Client: The target is bacterial small ribosomal subunit protein uS8: MDTIADMFSAIKNAISRRKDYVDVPSSKIKEAILELLKKEGYIRDWERLEGEGYKKGTQYTLRIHLKYLDSRKQESAIKGMVKVSKPGRRIYVPKHSMPYVQKGLGVAILSTDAGVLTDHQARKIGKGGEVIAYIW

The starting minibinder is: QSLEEEEEELEEDLRELRELYRNFYRNGYRRYSRDYYRYRLWLLRRIIEDMEEELRRVRRRLRRRRGGGGDDEQ

A model of the two together, with the target as the first chain:
């Protein structure tokens, strides 16, 4: 089973080598995280690649299109990313806060009973969750 | 990725996150409610502590690779 940490390592390696994309084995949780990263502006896009002769239950490849802030790829949109090694207690983002874009502060990714969400999204629906990753 | 590269990456990431924490500590109260300010500081501290533990693990592996009697640290 490929892990979220393996995906993060692959992304960081690809950024250090200034690649345009990186491919990782698929999973539903990886797709959910990548969609959040795209919406938060950390990656340009992602896509599911299906090989010739697809078989039910076969793991797909996810292509992650990396985002750089400059044309020479010297500054990545992702500064860092970490999977939390000890998922902890459930947390709730305070509902009375009105933060605008949190990109410069980073974003927490939470596992909730409503799915994988950013801390901003979890606040909007009043859900708590366990922090599983942090991206900045 | 080698253990040395992993150590360097963690050290750089920690430097960046610690700077984020300090800047938010000093300035975040101006832009956010008290509850969100406390939440964000708690969150950043937790992430930093998790990474510090990971860095300690990497450093222990590096010392074991060099051997107890072969450690070249100065």
């Amino acid at each position: 089973m490929d892990t979220i940490a393996d995906m993060f390592s692959a992304i960081k390696n690809a950024i250090s080598r200034r690649k345009d994309y990186v491919d990782v084995p698929s999973s539903k949780i990886k797709e959910a995280i990548l969609e959040l990263l795209k919406k938060e502006g950390y990656i340009r896009d992602w896509e599911r690649l299906e090989g010739e002769g697809y078989k039910k239950g076969t793991q797909y490849t996810l292509r992650i299109h990396l985002k750089y802030l400059d044309s020479r790829k010297q500054e990545s949109a992702i500064k860092g990313m970490v999977k939390v090694s000890k998922p902890g207690r459930r947390i709730y983002v305070p509902k009375h806060s009105m933060p605008y874009v949190q990109k410069g502060l980073g974003v927490a990714i939470l596992s909730t009973d409503a799915g994988v969400l950013t801390d901003h999204q979890a606040r909007k629906i009043g859900k708590g969750g366990e922090v599983i990753a942090y991206i900045w | 990725q080698s253990l040395e590269e992993e150590e360097e990456e963690l050290e750089e990431d920690l430097r960046e996150l610690r700077e984020l924490y300090r800047n938010f500590y000093r300035n975040g109260y101006r832009r956010y409610s008290r509850d969100y300010y406390r939440y964000r500081l708690w969150l950043l501290r937790r992430i930093i502590e998790d990474m510090e533990e990971e860095l300690r693990r990497v450093r222990r592996r590096l010392r074991r690779r060099r051997g107890g009697g072969g450690d070249d640290e100065q």

All structures and binding outcomes here come from computation, not measurement.

The first step is binder Ile47→Met, where the isoleucine in helix 2 rests against target Tyr134. What happens?

Consultant: The predicted effect is negative. Methionine also reaches target Trp136, but binder Asp50 loses its backbone hydrogen bond with target Ser85, which may outweigh that gain.

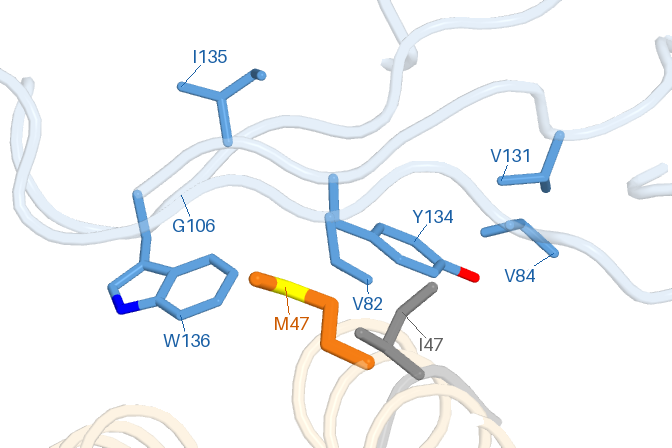
Ile47→Met near target Tyr134 and Trp136, with the old side chain gray, the new one orange and target residues blue. Dashes in these pictures mark polar contacts in a single prediction; the text counts only contacts that most of the models share.

Client: What about Leu17→Phe? This helix 1 leucine touches target Tyr134 and Trp136.

Consultant: That makes a far poorer predicted binder, with no reliable placement on the target. The ring is probably too bulky there.

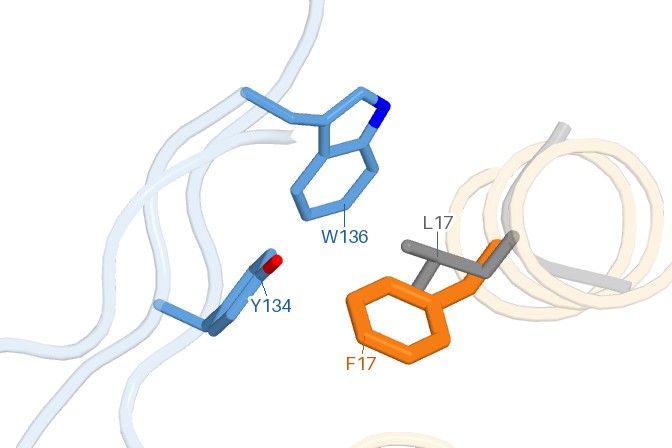
Leu17→Phe beside target Tyr134 and Trp136.

Client: And Glu16→Val with Leu43→Lys? Glu16 in helix 1 grazes target Lys79 and Trp136, while Leu43 in helix 2 meets target Tyr134.

Consultant: The pair is predicted to be very harmful, leaving the binding arrangement uncertain. Burying lysine's charge is a plausible cause, but the two effects cannot be separated.

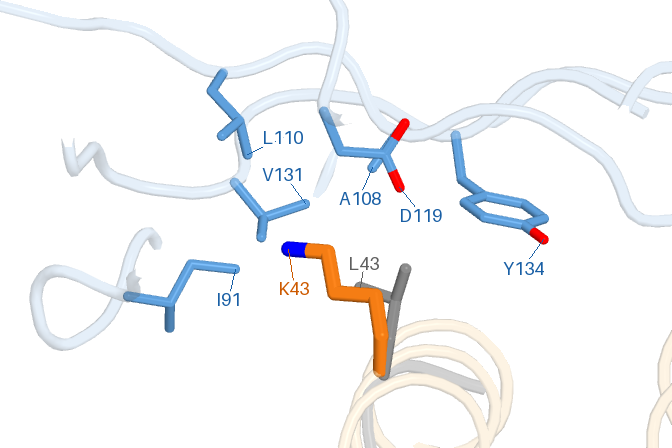
Leu43→Lys overlaid on the earlier pose, near target Val131 and Tyr134.

Client: Asp13 in helix 1 lies against target Trp136. How does Asp13→Glu fare?

Consultant: Its predicted effect is strongly negative, and no convincing complex emerges. Since the charge is unchanged, the extra length may be responsible.

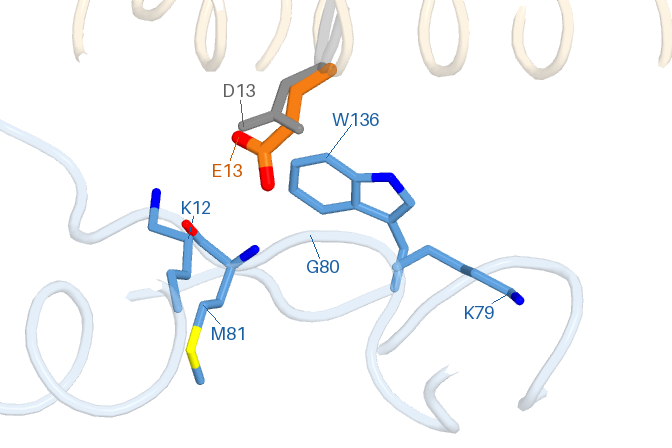
Asp13→Glu overlaid on the earlier pose, near target Lys12 and Trp136.

Client: Suppose Asp13→Glu comes with Asp35→Ala, at a helix 2 position lacking steady target contact?

Consultant: This too is a much poorer predicted binder with no dependable pose. Removing the other acid apparently cannot compensate. The starting design remains the baseline.

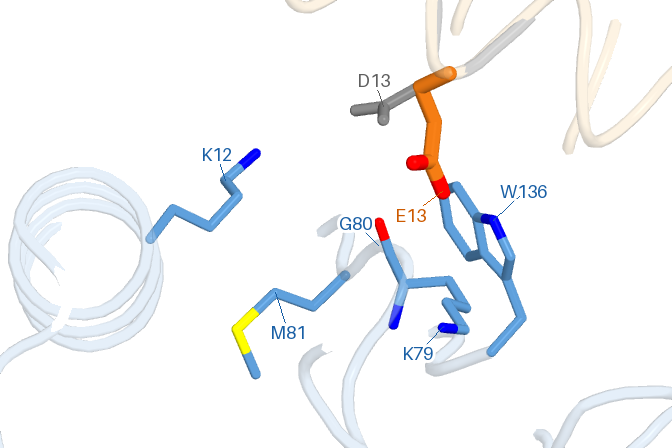
Asp13→Glu from the paired variant, overlaid on the earlier pose near target Lys12 and Trp136.

Client: Next is Asp50→Asn in helix 2. The aspartate touches target Val84 and hydrogen-bonds to the backbone and side chain of target Ser85.

Consultant: This gives a better predicted binder and becomes the baseline. Asparagine keeps the backbone bond, while binder Tyr36 gains contact with target Val101 and Gln102, and binder Tyr39 with target Met98. A neutral amide, able to donate and accept hydrogen bonds, may suit this target loop better.

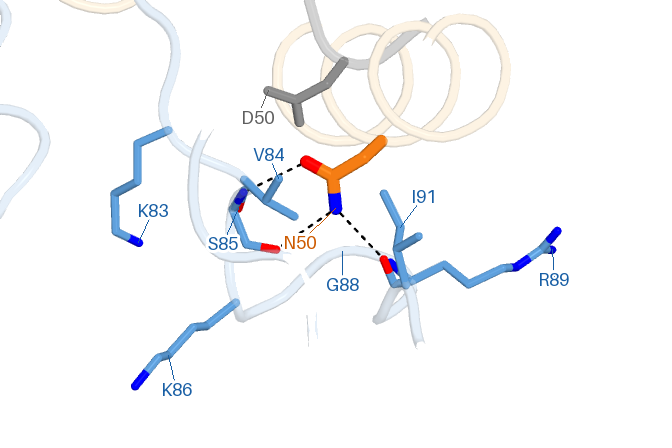
Asp50→Asn beside target Val84, Ser85 and Arg89.

Client: Binder Asp13 now forms a salt bridge with target Lys12 and touches target Val82. What does Asp13→Glu do here?

Consultant: It is predicted to be very harmful. Glutamate retains both interactions, so the contacts do not explain the loss.

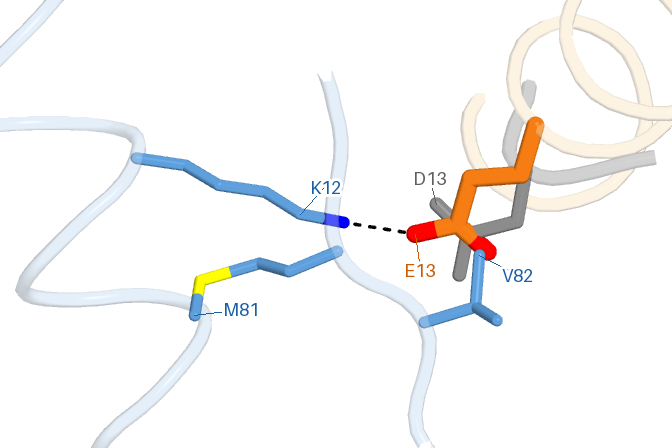
Asp13→Glu near target Lys12, Met81 and Val82.

Client: And Glu53→Ala, where the helix 2 glutamate just brushes target Arg89?

Consultant: The replacement is predicted to be harmless, without benefit, so the baseline stays. Alanine makes no lasting contact, suggesting a peripheral position.

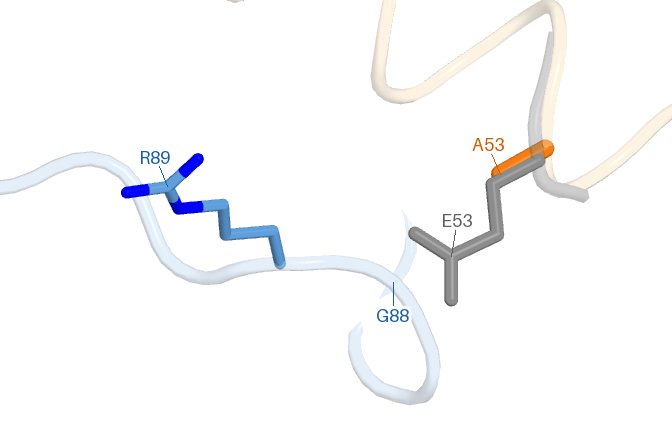
Glu53→Ala near target Gly88 and Arg89.

Client: Tyr32, in the binder's loop, leans on target Gln102 and Leu105. What about Tyr32→Asn?

Consultant: A poorer predicted binder results. The pose shifts, asparagine hydrogen-bonds to the backbone of target Tyr100, and binder Glu9 loses its bond to target Ser9. The ring probably helps seat the binder.

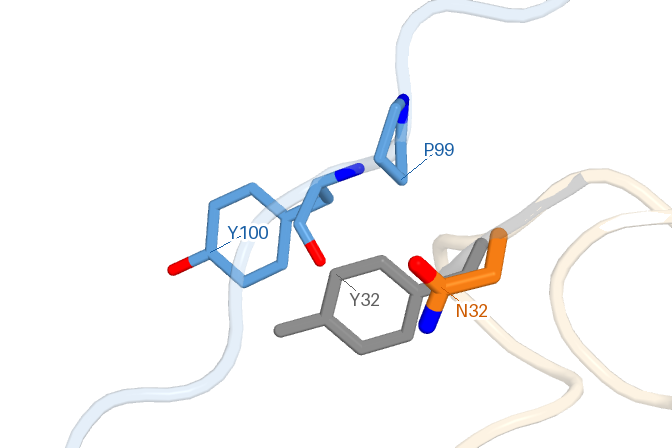
Tyr32→Asn near target Pro99 and Tyr100, with the old binder overlaid on the new pose.

Client: Then Tyr36→Asp in helix 2? The tyrosine contacts target Pro99, Val101 and Gln102, hydrogen-bonding to the last one's backbone.

Consultant: The predicted effect is negative. Of those partners, aspartate keeps only Pro99. It seems too small and polar to cover this loop.

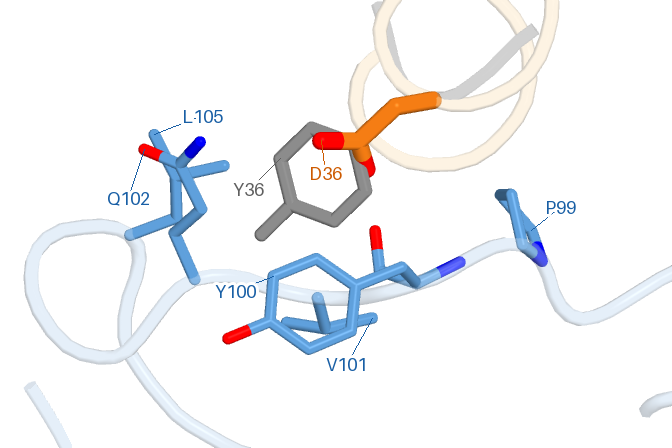
Tyr36→Asp beside target Pro99, Val101 and Gln102.

Client: Glu54 in helix 2 touches and hydrogen-bonds to target Ser85. How does Glu54→Tyr do?

Consultant: Predicted binding is about the same, and it is not kept. Tyrosine lies against target Ser85 and Pro87, perhaps trading the hydrogen bond for comparable packing.

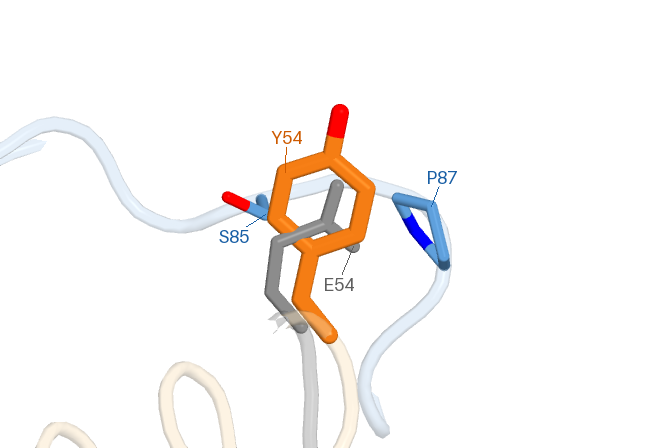
Glu54→Tyr beside target Ser85 and Pro87.

Client: What about Asn50→Tyr, given that asparagine's bond to the backbone of target Ser85?

Consultant: It is predicted to be harmful. Tyrosine bonds to the backbone of target Ser85 and Lys86, but binder Arg57 ends up near that positively charged lysine, and some distant packing is lost. Accommodating the ring may cost more than it gains.

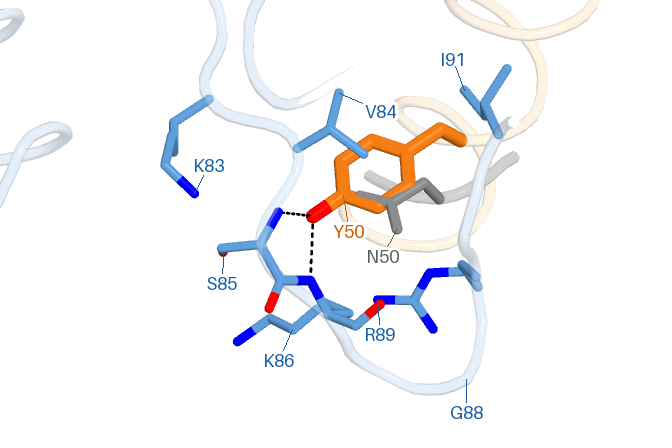
Asn50→Tyr among target Val84, Ser85, Lys86 and Arg89.

Client: And Phe24→Val, where the helix 1 phenylalanine meets target Leu105?

Consultant: The predicted effect is neutral, leaving the baseline unchanged. Valine still reaches Leu105, as binder Arg40 now does, so a smaller hydrophobic group appears sufficient.

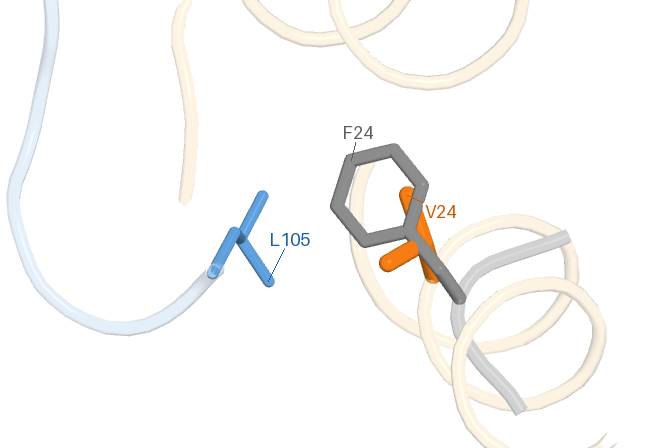
Phe24→Val beside target Leu105.

Client: Binder Leu17 sits against target Trp136 in this baseline. What does Leu17→Arg do?

Consultant: It yields a far poorer predicted binder that cannot be placed with confidence. Taken with phenylalanine, this suggests the site needs a modestly sized nonpolar residue.

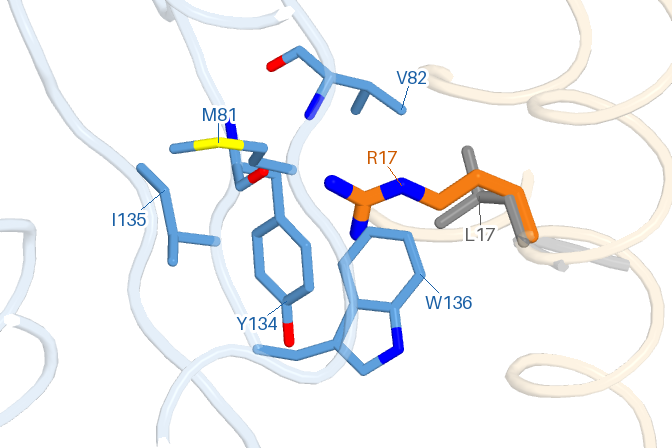
Leu17→Arg overlaid on the earlier pose, near target Val82, Tyr134 and Trp136.

Client: The next step combines Glu16→Gln and Glu53→Asp. Glu16 rests on target Trp136, and Glu53 skims target Arg89.

Consultant: The predicted effect is positive, and both join the baseline. Glutamine stays against Trp136, aspartate has no steady partner, and binder Arg40 loses its packing with target Tyr134. These contacts do not explain the gain, and neither replacement can be credited alone.

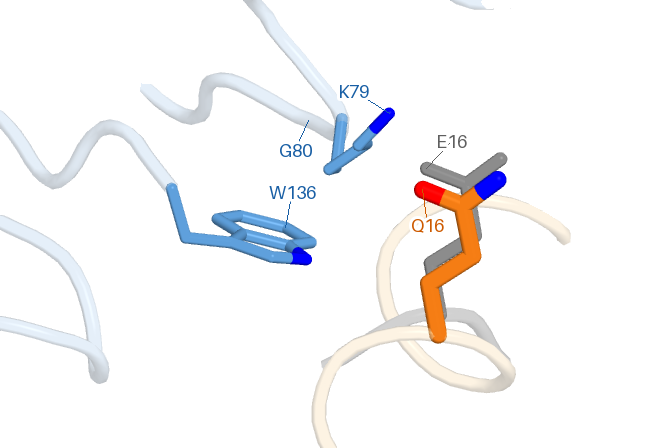
Glu16→Gln near target Lys79, Gly80 and Trp136.

Client: What about Asp13→Glu with Glu54→Asp? Asp13 engages target Lys12 and Val82, while Glu54 bonds to target Ser85.

Consultant: Together they are predicted to be very harmful. Glu13 keeps those partners and Asp54 forms a salt bridge with target Lys86, but binder Asn50 loses its hold on target Val84 and Ser85. Earlier steps make Glu13 a suspect, though Asp54 may contribute.

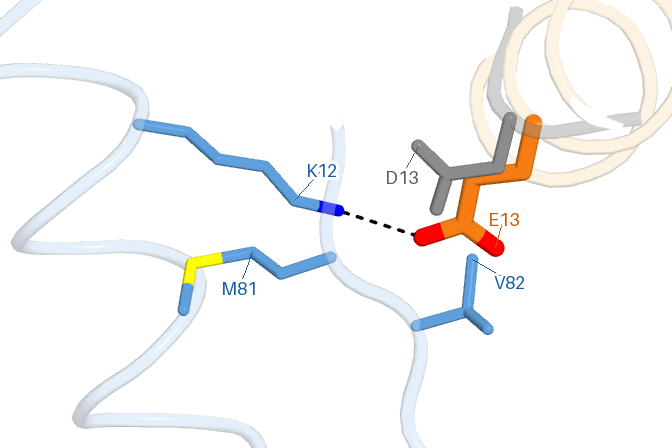
Asp13→Glu from the paired variant, near target Lys12 and Val82.

Client: Which design comes out best overall?

Consultant: The one carrying Glu16→Gln, Asp50→Asn and Glu53→Asp. It is a far better predicted binder than the start, with a confidently modelled interface: QSLEEEEEELEEDLRQLRELYRNFYRNGYRRYSRDYYRYRLWLLRRIIENMEDELRRVRRRLRRRRGGGGDDEQ

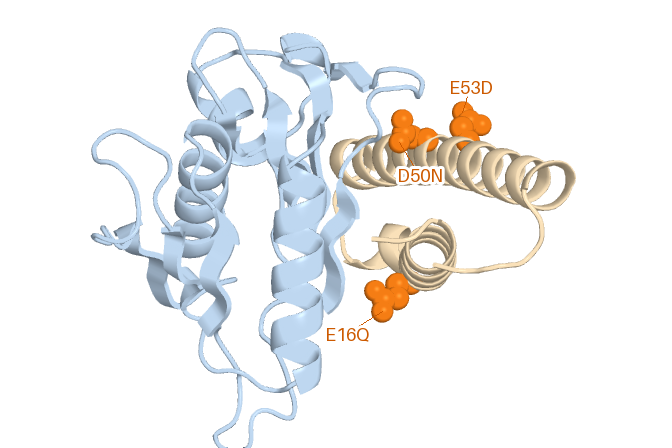
The final complex, with the target pale blue, the binder pale orange and side chains changed from the start as orange spheres.

Client: So what does this target want from a binder?

Consultant: The predictions favor a nonpolar core, with binder Leu17, Leu20, Leu43, Leu44, Ile47 and Met51 covering the patch around target Val82, Tyr134 and Trp136. They also favor tyrosines at binder positions 32 and 36, against the target loop spanning Pro99 to Leu105.

Among polar residues, they prefer a short aspartate at 13 beside target Lys12, asparagine at 50 along the backbone of target Ser85, and Gln16 together with Asp53. Binder Tyr39 and Arg40 bond with target Asp119, though no step tests them. Positions 24, 53 and 54 tolerate valine, alanine and tyrosine, respectively.

The predictions argue against glutamate at 13, bulk or charge at 17, methionine at 47, tyrosine at 50, small polar residues at 32 or 36, and Val16 combined with Lys43.